# A nanobody against flavodoxin

The surface this nanobody covers is made mostly of loops, where exposed phenylalanines, prolines and methionines lie beside polar side chains and accessible backbone. It belongs to flavodoxin from a Clostridiales bacterium.

Target: MNVGIIIFSRTGNTLSVAEKVRDACLAQGHTAVIERISAENEDPNSKLPVRLKNAPDPVRFDAVIFGAPVQGFSLSPIVKAYLTQIPQITGKEVGCFVTQHFPKPWMGGKQAAKQMCSLCQSKGVVVAEIGIINWMNKSRKGQIDDVASMLSRIGG

Starting binder: QVQLVETGGGLVQPGGSLKLSCAASGSSFTFGYMGWYRQAPGKQRELVATMFLDGTIVSEDSVKGRFTISRDNAKNTVYLQMNSLKPEDTAVYYCNAASPALPGVEYWGQGTQVTVSS

Numbering runs sequentially along each chain, without an antibody scheme. All structures and binding changes here are computed, and none is measured in the lab. Every replacement is in the binder, and each design is built on and compared with the best so far, the incumbent.

## CDR3 and its neighbours

The first design changes valine 58 to isoleucine and glycine 104 to arginine. It seems, from the prediction, to bind far more weakly than the starting binder, with no reliable pose. Val58 lies against target Pro103 and Met107, while Gly104 hydrogen-bonds through its backbone to target Gln71 and Gly72. So close an approach may leave no room for arginine.

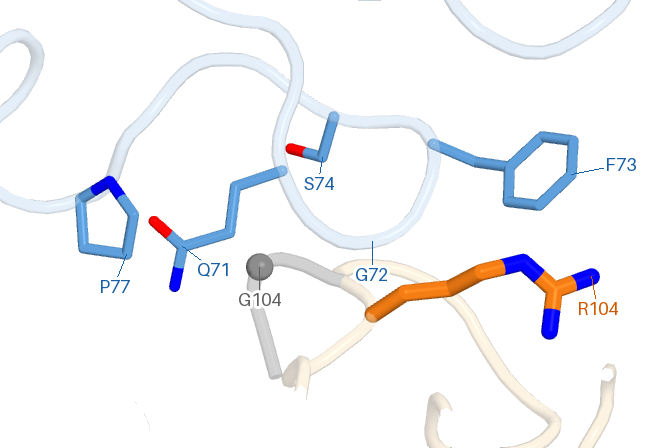
Glycine 104 to arginine near target Gln71, Gly72 and Phe73, with the old side chain gray, the new one orange and target residues blue. In every panel, a dashed line is a polar contact in that particular model; some don't hold up in repeat predictions, and the text doesn't count them.

Next come proline 100 to arginine and tyrosine 107 to leucine. One would expect tighter binding, and both are carried forward. Arg100 rests on target Phe73 as proline did, and Leu107 only grazes target Asn45. Elsewhere, binder Tyr37 and Trp108 gain hydrogen bonds to target His101 and Asn45, respectively, so the benefit may be indirect.

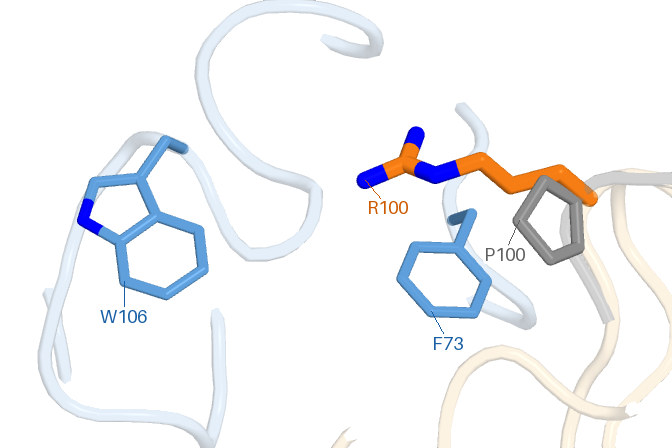
Proline 100 to arginine beside target Phe73 and Trp106.

Now we change glycine 32 to glutamine, alanine 98 to phenylalanine and proline 103 to isoleucine. All told, predicted binding is much weaker, and the model cannot place the binder confidently. In the incumbent, Ala98 sits against target Phe73, Gly32 brushes it, and binder Pro103 skims target Gly72 and Ser74. Larger side chains may crowd this loop.

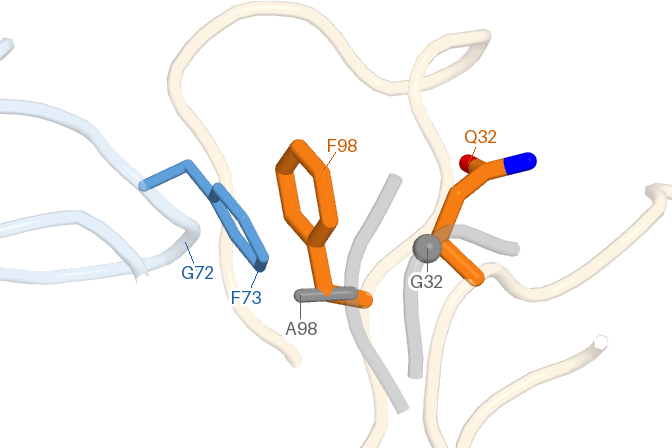
Alanine 98 to phenylalanine and glycine 32 to glutamine near target Gly72 and Phe73.

## Around the target's phenylalanines

Take tyrosine 33 to glutamate with phenylalanine 52 to valine. This design seems to bind far less strongly in the model, which finds no dependable pose. Both original rings contact target Phe73 and Phe102, and Phe52 also reaches target Met107. A charge and a short branch are probably poor substitutes in this greasy cluster.

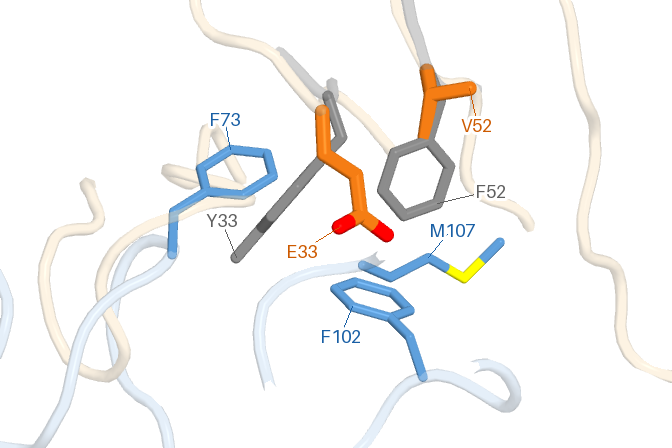
Phenylalanine 52 to valine and tyrosine 33 to glutamate, overlaid on the earlier pose, with target Phe73, Phe102 and Met107.

With threonine 50 to tryptophan and serine 99 to threonine, one would expect weaker binding. Thr50 contacts target Phe102, and tryptophan adds His101 and Met136, while position 99 stays marginal. The broader contact does not explain the loss.

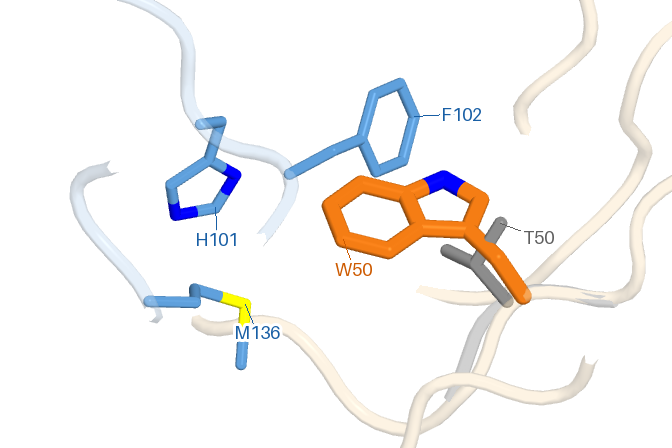
Threonine 50 to tryptophan among target His101, Phe102 and Met136.

Another design pairs tyrosine 33 to phenylalanine with phenylalanine 52 to leucine. Overall, it is predicted to bind more weakly. Phe33 keeps both target phenylalanines and adds Met107, but Leu52 leaves them, contacting target Trp106 and Met107. Losing the ring at 52 is the likelier cost.

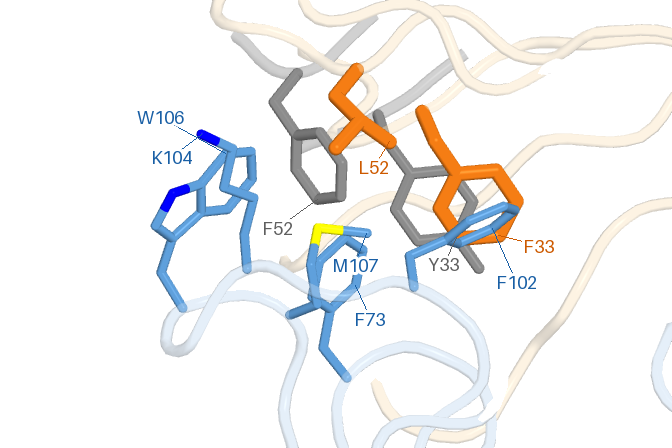
Phenylalanine 52 to leucine and tyrosine 33 to phenylalanine near target Phe73, Phe102, Trp106 and Met107.

Tyrosine 33 to phenylalanine returns, alongside leucine 53 to aspartate and proline 103 to asparagine. The model suggests stronger binding, and this becomes the incumbent. The pose shifts: Phe33 adds target Gly72 to the two phenylalanines, and Asn103 makes backbone hydrogen bonds to target Ser74 and Gln115. Unlike proline, asparagine has a backbone NH to donate, which may help. Position 53 still has no lasting contact, and no replacement can take sole credit.

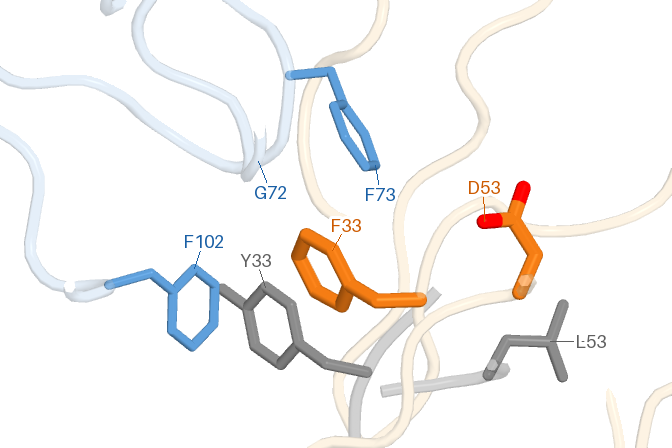
Tyrosine 33 to phenylalanine and leucine 53 to aspartate, with target Gly72, Phe73 and Phe102.

Then come phenylalanine 52 to methionine, serine 99 to tyrosine and arginine 100 to isoleucine. One would expect much weaker binding, and no convincing complex forms. All three original residues meet target Phe73, Ser99 only lightly. Flexible methionine may not replace a flat ring, though either CDR3 replacement could contribute.

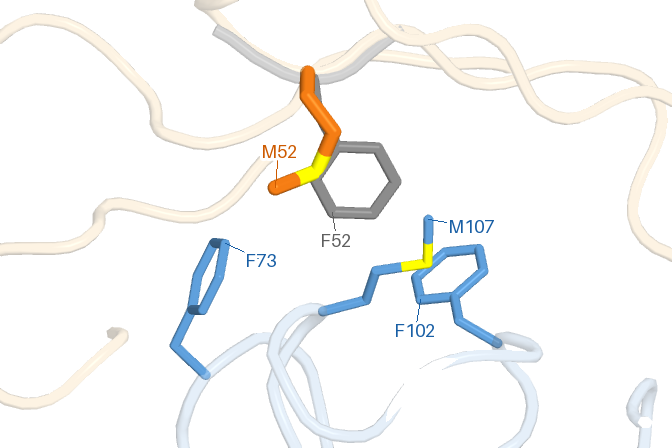
Phenylalanine 52 to methionine, overlaid on the earlier pose, with target Phe73, Phe102 and Met107.

Consider glycine 32 to proline, alanine 98 to glycine and glycine 104 to histidine. All told, computed binding falls sharply, leaving the pose uncertain. The incumbent's Ala98 contacts target Gly72 and Phe73, Gly32 grazes Phe73, and Gly104 bonds to Phe73's backbone. Removing a methyl group and restricting two flexible positions plausibly spoils that fit.

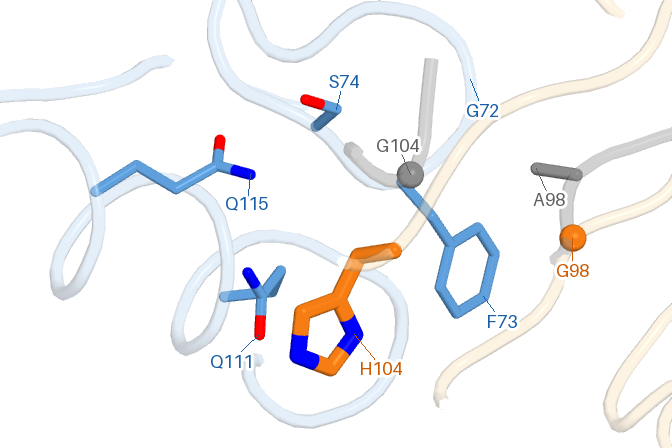
Glycine 104 to histidine and alanine 98 to glycine near target Gly72, Phe73 and Ser74.

The next design combines phenylalanine 52 to valine, serine 59 to leucine and arginine 100 to tyrosine. It appears to bind far more weakly in the prediction, without a settled pose. Ser59 only brushes target Met136, whereas Arg100 and Phe52 both lean on target Phe73. Valine may be too short to bridge the aromatic cluster.

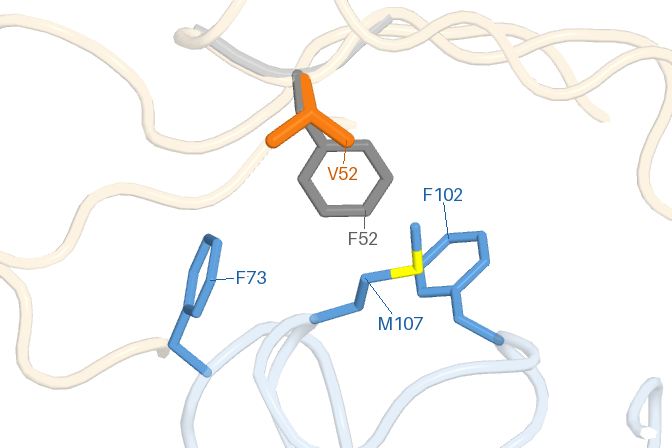
Phenylalanine 52 to valine, superposed on the earlier pose, beside target Phe73, Phe102 and Met107.

For glycine 32 to valine with phenylalanine 52 to valine, one would expect far weaker binding. The pose is again unreliable. Gly32 has little contact to lose, so suspicion falls on the missing ring, although a valine at 32 could also crowd target Phe73.

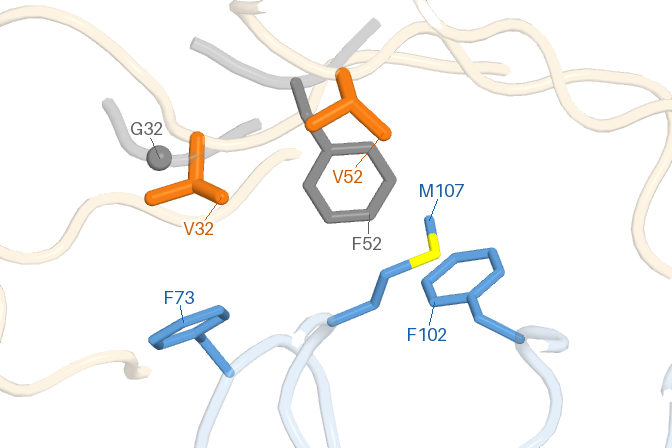
Phenylalanine 52 to valine and glycine 32 to valine near target Phe73, Phe102 and Met107.

## The far end of CDR3 and the flanking contacts

Here we change valine 105 to leucine and leucine 107 to arginine. On balance, predicted binding is stronger, and both pass into the incumbent. Leu105 keeps valine's contacts with target Ser74 and Pro77 and also reaches Gln71, while binder Trp108 regains its backbone hydrogen bond to target Asn45. Position 107, previously without a stable contact, now puts a positive charge near target Lys47. That should repel, so leucine's reach is the more plausible benefit.

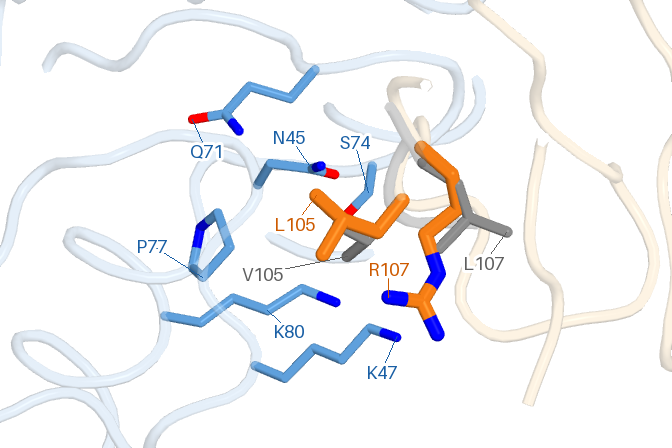
Valine 105 to leucine and leucine 107 to arginine near target Lys47, Gln71, Ser74 and Pro77.

Next are phenylalanine 33 to tyrosine and glycine 104 to asparagine. The model indicates much weaker binding. Tyr33 keeps the same partners, but Asn104 loses glycine's backbone hydrogen bonds to target Phe73 and Ser74. Binder Arg100 and Asn103 also lose their bonds to target Gln111 and Gln115, suggesting that a side chain at 104 disturbs the surrounding loop.

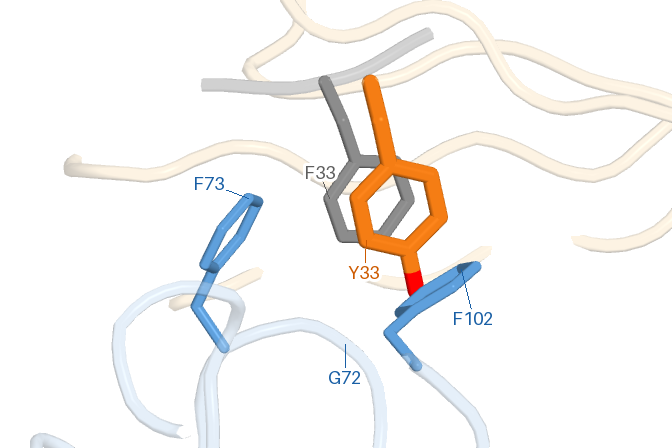
Phenylalanine 33 to tyrosine beside target Gly72, Phe73 and Phe102.

With valine 58 to leucine, alanine 98 to glycine and leucine 105 to tyrosine, one would expect a large loss of affinity. No trustworthy pose emerges. Val58 fits against target Pro103, Met107 and Met136, Ala98 against Phe73, and Leu105 against Gln71, Ser74 and Pro77. Reshaping any of these patches could be responsible.

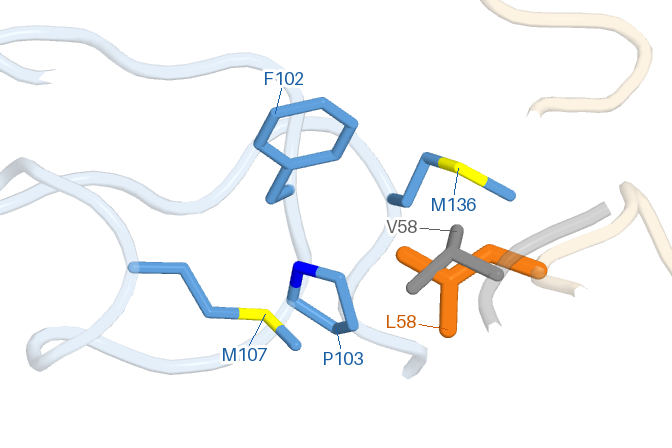
Valine 58 to leucine among target Phe102, Pro103, Met107 and Met136.

Now take threonine 50 to tyrosine and glutamate 106 to histidine. All told, modelled binding is far weaker, with no clear placement. Thr50 touches target Phe102, where a large ring may fit poorly, as tryptophan also hints. Glu106 lies along target Gln71 and Gly72, bonding backbone to backbone with Gln71, and histidine might upset that arrangement.

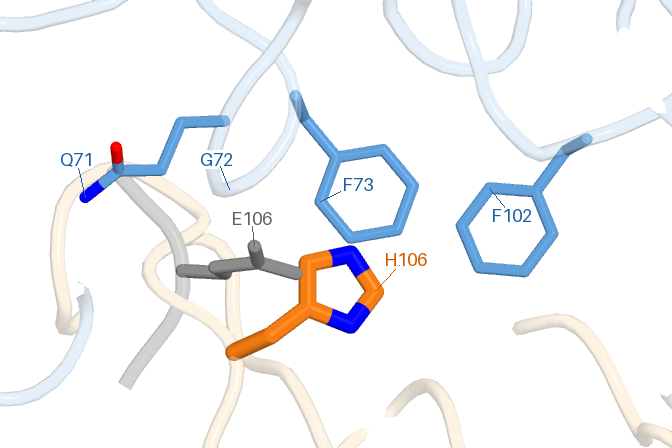
Glutamate 106 to histidine near target Gln71, Gly72 and Phe73.

Arginine 100 to aspartate comes with glutamate 106 to glutamine. This design seems to bind much less strongly in the calculation, and its pose is unresolved. Aspartate lacks the long stem that arginine can lay on target Phe73. Glutamine could in principle keep Glu106's backbone bond, so the contacts do not show whether that lost charge matters.

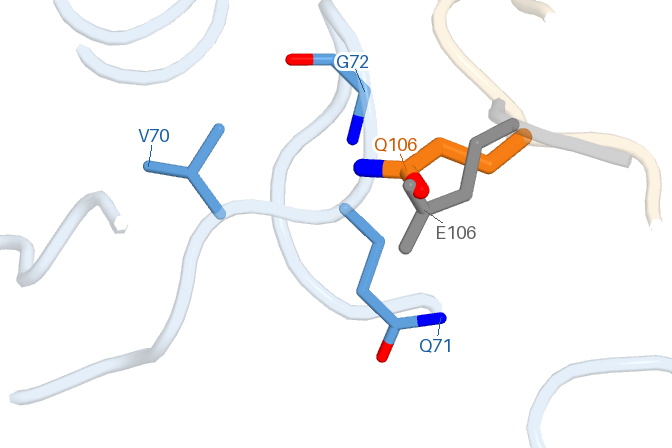
Glutamate 106 to glutamine, overlaid on the earlier pose, beside target Val70, Gln71 and Gly72.

## The whole interface

The best design is the incumbent carrying Phe33, Asp53, Arg100, Asn103, Leu105 and Arg107. It is predicted to bind far more strongly than the starting binder, with a confidently modelled interface.

Final binder: QVQLVETGGGLVQPGGSLKLSCAASGSSFTFGFMGWYRQAPGKQRELVATMFDDGTIVSEDSVKGRFTISRDNAKNTVYLQMNSLKPEDTAVYYCNAASRALNGLERWGQGTQVTVSS

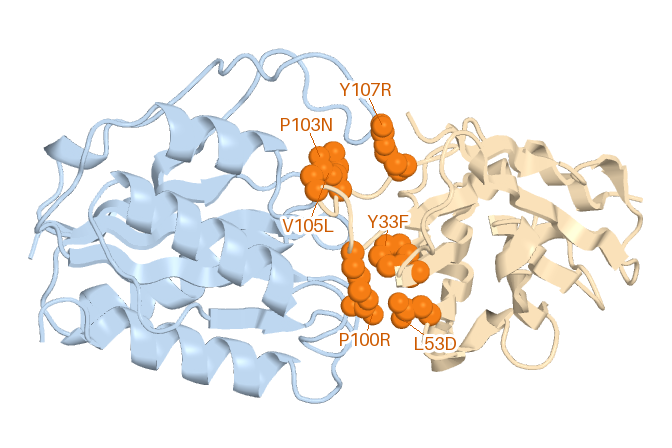
The final complex, with the target pale blue, the binder pale orange and side chains that differ from the start as orange spheres.

The predictions favor aromatic rings at binder positions 33 and 52 against target Phe73 and Phe102, supported by compact Thr50, Val58 and Ala98. Framework Tyr37 and Leu47 cover target His101. In CDR3, they favor arginine at 100 on target Phe73, then Asn103, Gly104 and Glu106 for backbone hydrogen bonds, with leucine at 105 against target Gln71, Ser74 and Pro77.

They argue against losing the ring at 52, adding a side chain at 32 or 104, enlarging 50 or 58, and replacing Ala98 or Glu106. Because replacements always come in groups, each of these preferences remains an inference.